Interviewer: The starting design is a 72-residue minibinder against a bacterial thioesterase.

The target sequence is: MFDDAAYHMLYSVFGWTGSSDNENRIAWADVQHTIDYKAEVSAGDILEIEAKLTKIGNKSITIYYEMKNIGNNEVAATLQVISVLFDLQTRESVVISEDLKDLASKHFR

The binder starts as: MIVIRIDGMPLRIVAFAEREKDDDDDDEFVFYLRARAEANKPVDRETMMRIFFRVQEINQAMLDEILEEAAQ

Computed backbone of the complex, before any changes:
Amino acid sequence: MFDDAAYHMLYSVFGWTGSSDNENRIAWADVQHTIDYKAEVSAGDILEIEAKLTKIGNKSITIYYEMKNIGNNEVAATLQVISVLFDLQTRESVVISEDLKDLASKHFR
Amino acid sequence: MIVIRIDGMPLRIVAFAEREKDDDDDDEFVFYLRARAEANKPVDRETMMRIFFRVQEINQAMLDEILEEAAQ
Repeated sequence: MFDDAAYHMLYSVFGWTGSSDNENRIAWADVQHTIDYKAEVSAGDILEIEAKLTKIGNKSITIYYEMKNIGNNEVAATLQVISVLFDLQTRESVVISEDLKDLASKHFR
Repeated sequence: MIVIRIDGMPLRIVAFAEREKDDDDDDEFVFYLRARAEANKPVDRETMMRIFFRVQEINQAMLDEILEEAAQ
């Protein structure tokens, strides 16, 4: 069993609850976070954070975040997150279906 | 527009799902979240980490909604 806190916190943000006894509930679980700190940020600077899906694996996705100081166009920090699709009942990883890929493209095209 | 606060600094989500064209054919599934924060004090490593995880939480919730939509 992986940690716990990441996915229960995330799915409560938009009103989704795990309180009901649901069959076949599938959720994302974060398995790795990697942060690089590259440059300082001063008072008055404006940061822009962008998220980009960089890889779709068989059971996982990789999302890359970049924090950029837009005044000087310098990268202040980066974050890479690897998340696994997971069946909460069986507690096993799940293959990302073509239907799910198609639906995601509808939201990100 | 979503606005949240991190140590008193407002973080504004300014775009969701904005397309970015790539030259390769292997990233037709591109999603984009763009957020902005105006620093009212120097931003240390811990605050950078909190900003990242806050943005990641929002992005994860979008992924969870896509999962729910696929299950219907």

How does it sit?

Designer: Every verdict on binding here comes from a prediction, as does every structure, and none is measured. The binder's third strand pairs with the target backbone at Gly44, Asp45, Leu47, Ile49 and Ala51. Its helix lays Met48, Phe52 and Val55 across a largely hydrophobic surface that includes the target's Ile49, Tyr65 and Met67.

Interviewer: Trial 1 makes the helix edits Gln56→His, Asp64→Gln and Glu68→Arg. What happens?

Designer: The set is predicted to be helpful and gives the new parent sequence. His56 keeps glutamine's hydrogen bond to target Asp30, adds one to Tyr65 and reaches Val81. Gln64 bonds to the backbone of target Ile26, where aspartate only grazed Trp28, while Arg68 has no lasting partner. Binder Gln60 also gains a bond to target Asp30. No single edit can be credited.

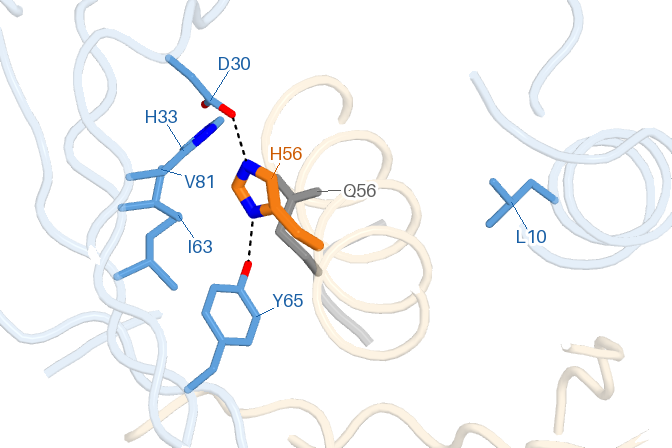
Gln56→His, with the old side chain gray, the new one orange and target residues, including Asp30, Tyr65 and Val81, blue. The close-ups each come from a single predicted structure, whose polar contacts are dashed; some don't hold up in repeat predictions, and the text doesn't count them.

Interviewer: What about Phe29→Leu with Arg45→Lys in trial 2?

Designer: They are predicted to be harmless, and the parent sequence stays. Either residue at strand position 29 only brushes the target's C-terminal end, and lysine rests on target Tyr37 as arginine did.

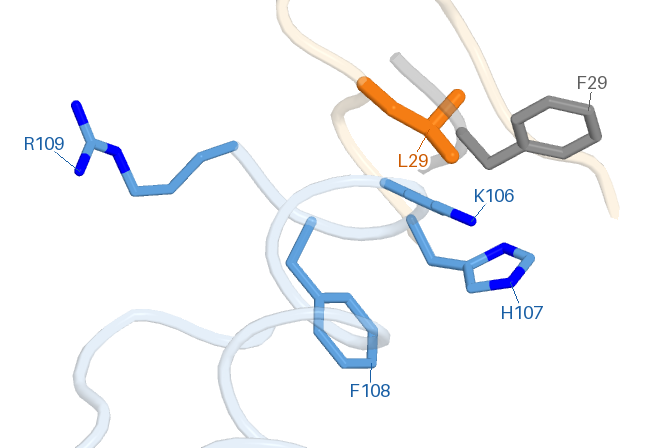
Phe29→Leu near target Lys106, His107, Phe108 and Arg109.

Interviewer: Trial 3 pairs Arg34→Asp with Phe52→Trp.

Designer: That scores far below the parent sequence. On the strand, Arg34 formed salt bridges with target Glu48 and Glu50, and aspartate faces them with their own charge. Tryptophan keeps most of phenylalanine's neighbors but loses target Ile49. Both repulsion and extra bulk could contribute.

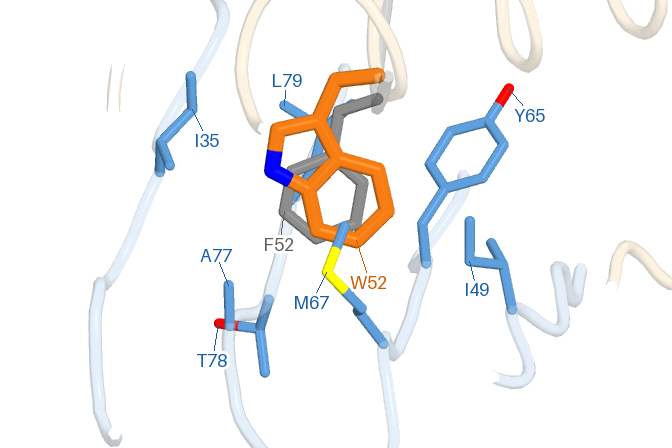
Phe52→Trp among target Ile35, Ile49, Tyr65 and Met67.

Interviewer: And trial 4, with Leu11→Lys, Glu28→Leu and His56→Ile?

Designer: The variant is predicted to bind more weakly. Ile56 touches target His33 and Leu79 but cannot make histidine's hydrogen bonds. Lys11 loses a faint contact, and Leu28 finds target Arg109. The binder also shifts, losing its backbone pairing with target Ala51, so the cause may extend beyond position 56.

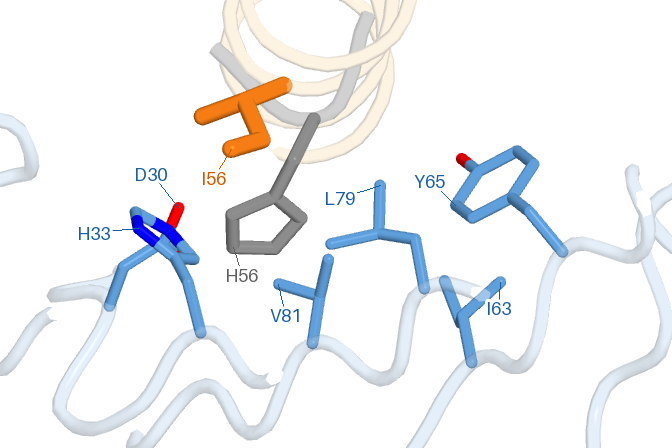
His56→Ile near target Asp30, His33, Tyr65 and Leu79.

Interviewer: How do Phe53→Leu and Asn59→Ser fare in trial 5?

Designer: They score about level with the parent sequence and are not kept. Leucine gives up most of the ring's packing against target His33, Ile35 and Leu79, while serine preserves the hydrogen bond to target Tyr65. New packing by binder Phe29 may compensate.

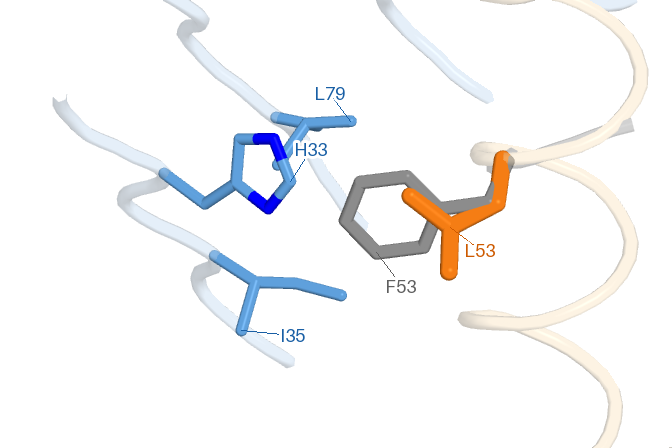
Phe53→Leu beside target His33, Ile35 and Leu79.

Interviewer: Trial 6 combines Ala39→Phe, His56→Tyr and Asn59→Glu.

Designer: The combination is computed to be strongly unfavorable. Phe39 loses the strand's backbone bond to target Asp45. Tyr56 still bonds to target Asp30, but neither it nor Glu59 keeps a hydrogen bond to target Tyr65. The damage could come from strand, helix or both.

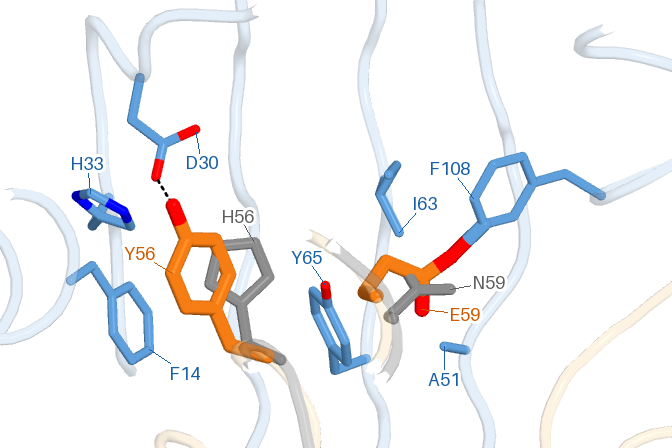
His56→Tyr and Asn59→Glu near target Asp30, Ile63 and Tyr65, with the old binder laid onto the new pose.

Interviewer: What comes of Ala39→His with Phe53→Leu in trial 7?

Designer: The pair is predicted to be harmful. His39 loses alanine's backbone bonds to target Gly44 and Asp45, and Leu53 again only skims target His33. Since Leu53 was tolerated in trial 5, though with another partner, I suspect the histidine.

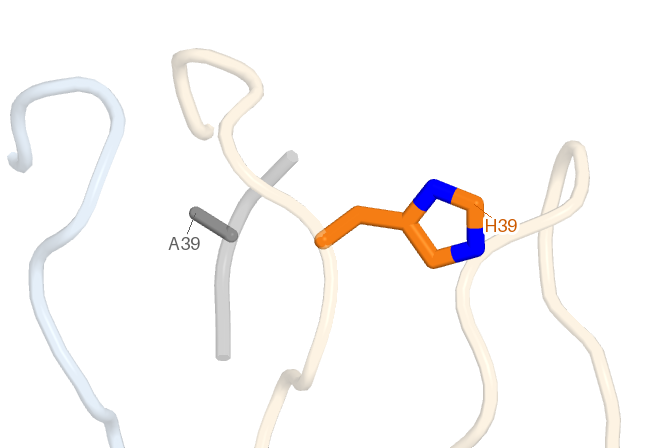
Ala39→His, with the old binder laid onto the new pose.

Interviewer: Trial 8 puts Met48→Phe and Phe52→Tyr into the helix.

Designer: It scores below the parent sequence. Phe48 keeps methionine's neighbors and adds target Ala76 and Ala77. Tyr52 bonds to the target backbone at Met67, Ala77 and Thr78 but leaves Ile49. The added contacts don't explain the drop, though burying a hydroxyl may cost more than its bonds repay.

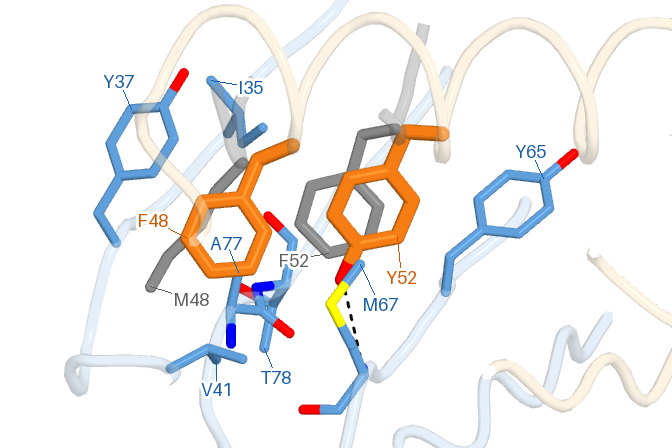
Phe52→Tyr and Met48→Phe among target Tyr37, Met67, Ala77 and Thr78.

Interviewer: What do Ile2→Gln and Pro42→Lys do in trial 9?

Designer: They are computed to be neutral, so the parent sequence stands. Position 2 has no stable target contact either way. In the loop, lysine replaces proline's glancing contacts with a salt bridge to target Glu40, perhaps too exposed to water to add much.

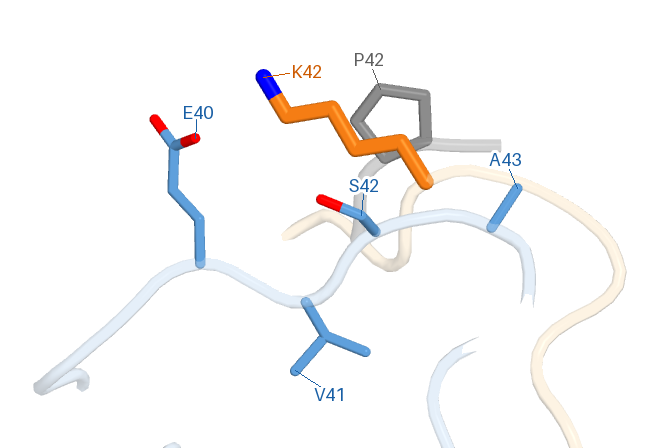
Pro42→Lys beside target Glu40, Val41, Ser42 and Ala43.

Interviewer: Trial 10 brings Val3→Ala, His56→Val and Glu57→Pro.

Designer: These are predicted to be very harmful, and the binder cannot be placed reliably, so there are no new contacts to read. Neither Val3 nor Glu57 held the target steadily. Valine lacks histidine's hydrogen-bonding groups and proline tends to break a helix, but either explanation is an inference.

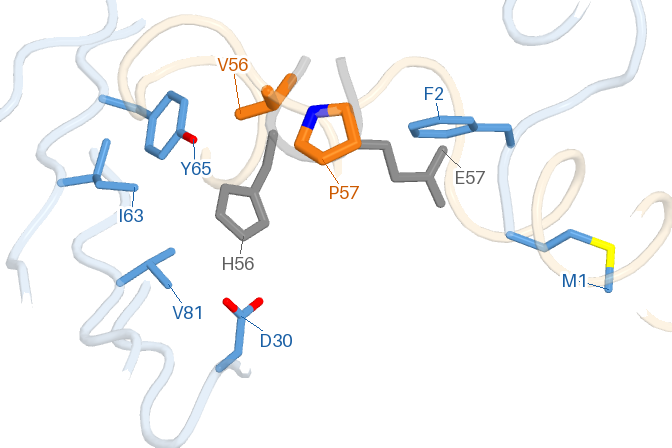
His56→Val and Glu57→Pro near target Asp30, Tyr65 and Val81, with the variant laid onto the earlier design's pose.

Interviewer: And Glu20→Asn with Phe52→Leu in trial 11?

Designer: That is predicted to be harmless, and the parent sequence is unchanged. Neither residue at position 20 engages the target consistently. Leu52 trades target Tyr65 for Ile35 and keeps phenylalanine's other neighbors, suggesting that this pocket doesn't require a ring.

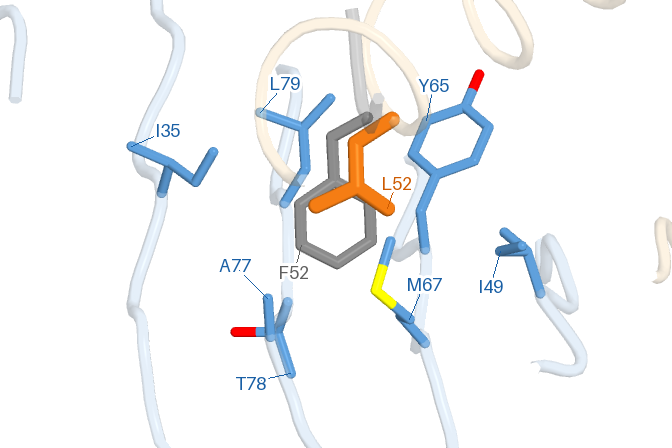
Phe52→Leu among target Ile35, Ile49, Tyr65 and Leu79.

Interviewer: Trial 12 joins Leu11→Ile with Phe52→Leu.

Designer: This variant is predicted to bind more tightly and becomes the parent sequence. Leu52 sits as in trial 11, and binder Met48 gains target Ala76 and Ala77. Ile11, on the second strand, loses a faint touch on target Ile49. It might adjust the binder's own core, but the contacts don't clearly explain why the two trials differ.

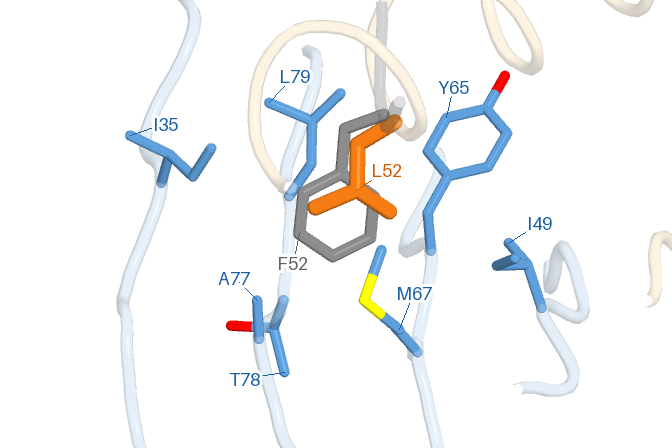
Phe52→Leu beside target Ile49, Met67, Ala77 and Thr78.

Interviewer: How about Glu38→Gln and Ala39→Glu in trial 13?

Designer: They are computed to be unfavorable. Gln38 stays against target Ile46 and adds a bond to the Gly44 backbone, but Glu39 loses the backbone bond to target Asp45. Every larger residue tried at 39 loses that bond, which suggests this strand end suits a small side chain.

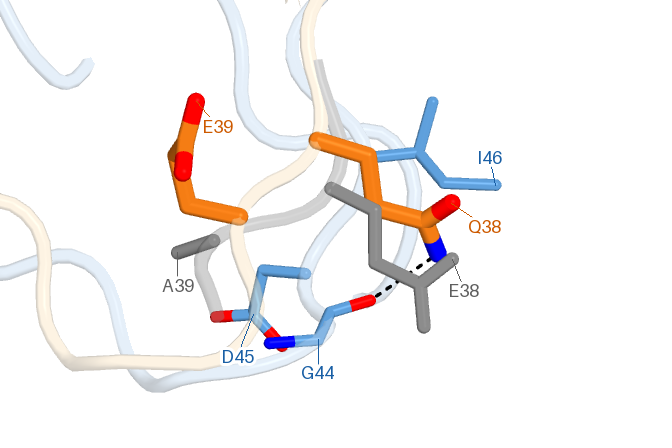
Ala39→Glu and Glu38→Gln near target Gly44, Asp45 and Ile46, with the old binder laid onto the new pose.

Interviewer: Trial 14 has Tyr32→Trp and Met48→Leu.

Designer: The result scores below the parent sequence. Trp32 gains a backbone bond to target Ala51, where tyrosine only grazed His107. Leu48 keeps target Tyr37 and Met67 but loses Val41, Ala76 and Ala77. Branched leucine may lack methionine's reach, though neither edit is isolated.

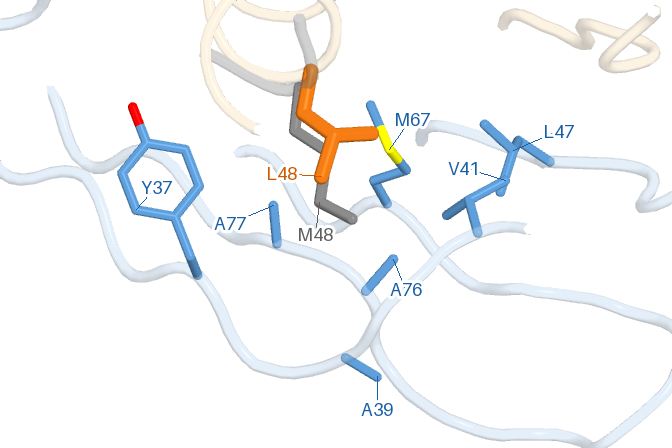
Met48→Leu among target Tyr37, Val41, Met67 and Ala76.

Interviewer: What follows from Pro42→Ser and Leu52→Tyr in trial 15?

Designer: The design is predicted to bind much more weakly. Serine skims the target loop as proline did. Tyr52 bonds to the target backbone but loses leucine's packing on target Ile35 and Ile49, while binder Met48 leaves target Ala76 and Ala77. As in trial 8, a bulky ring with a polar tip seems ill suited here.

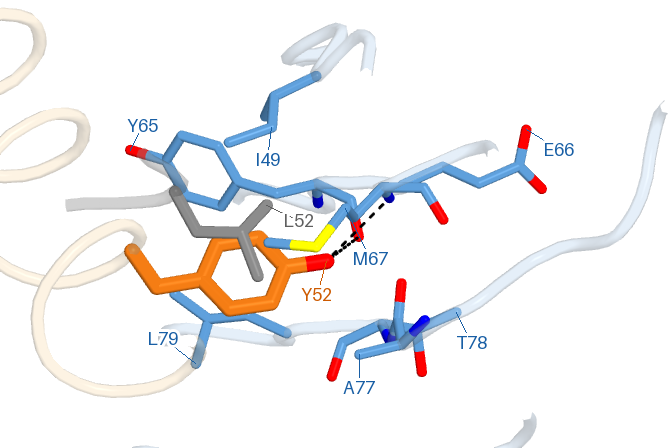
Leu52→Tyr among target Ile49, Tyr65, Met67 and Ala77.

Interviewer: Trial 16 makes Asp25→Gly and Ala37→Phe.

Designer: It scores above the parent sequence, and both edits carry forward. Position 37 keeps its backbone bond to target Leu47, and the ring now lies against target Leu47 and Met67. Position 25 has no lasting contact before or after, so the added hydrophobic packing is a plausible cause, though glycine's share is unknown.

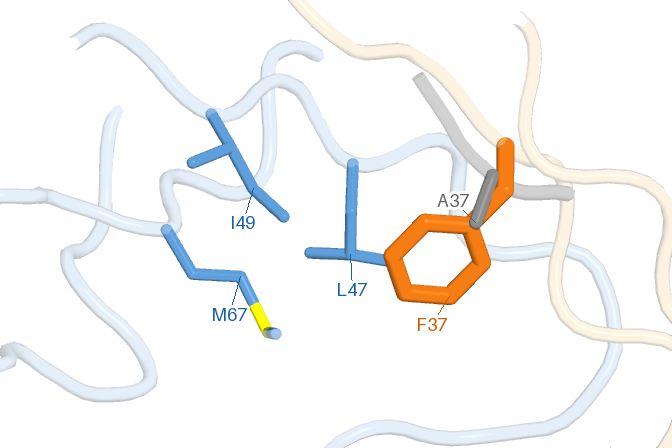
Ala37→Phe beside target Leu47, Ile49 and Met67.

Interviewer: And Asp22→Ile with Val43→Leu in trial 17?

Designer: They are computed to make little difference and are not kept. Position 22 stays unengaged, and Leu43 repeats valine's backbone bond and packing with target Val41.

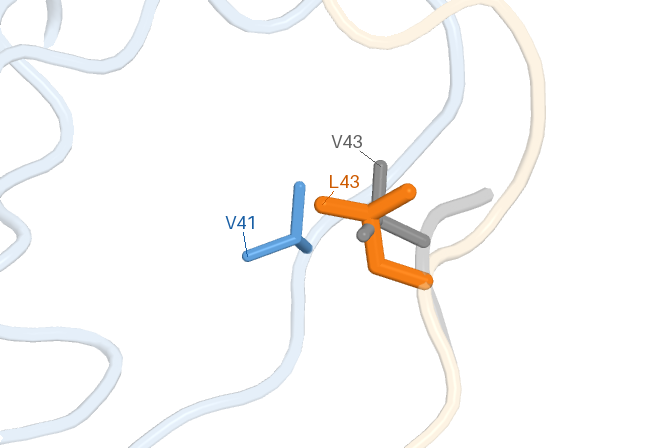
Val43→Leu beside target Val41.

Interviewer: Which design is best overall?

Designer: The one from trial 16, which scores far above the start and has a confidently predicted interface. It carries Leu11→Ile, Asp25→Gly, Ala37→Phe, Phe52→Leu, Gln56→His, Asp64→Gln and Glu68→Arg.

Its sequence is: MIVIRIDGMPIRIVAFAEREKDDDGDDEFVFYLRARFEANKPVDRETMMRILFRVHEINQAMLQEILREAAQ

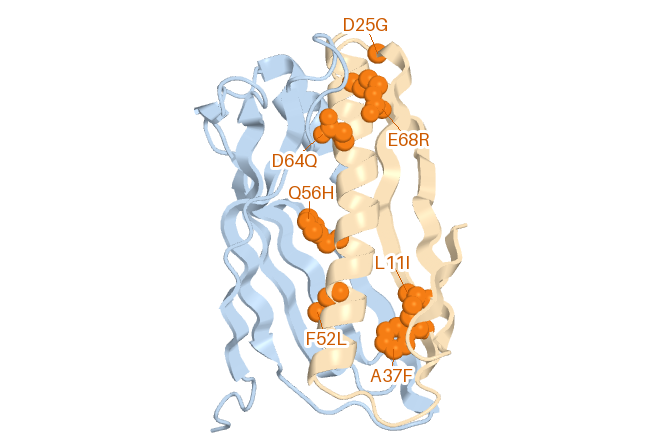
The final complex, with the target pale blue, the binder pale orange and side chains that differ from the start as orange spheres.

Interviewer: What does this target want from a binder?

Designer: The edits came in groups, so the lessons for single positions are inferences. Along the paired strand, the predictions favor a positive residue at 34 facing target Glu48, a hydrophobic ring at 37 over target Leu47 and Met67, and a small residue at 39 that preserves the backbone bonds.

On the helix, they favor flexible methionine at 48 and nonpolar leucine or phenylalanine at 52. Further along they favor hydrogen bonding, with histidine at 56 linking target Asp30 and Tyr65, and asparagine or serine at 59 bonding to that same tyrosine.

They argue against an acid at 34, bulk at 39, tyrosine or tryptophan at 52, replacing His56 with a more hydrophobic residue, and proline within the helix. Extra contacts alone are a poor guide, since several variants gain them and still score lower.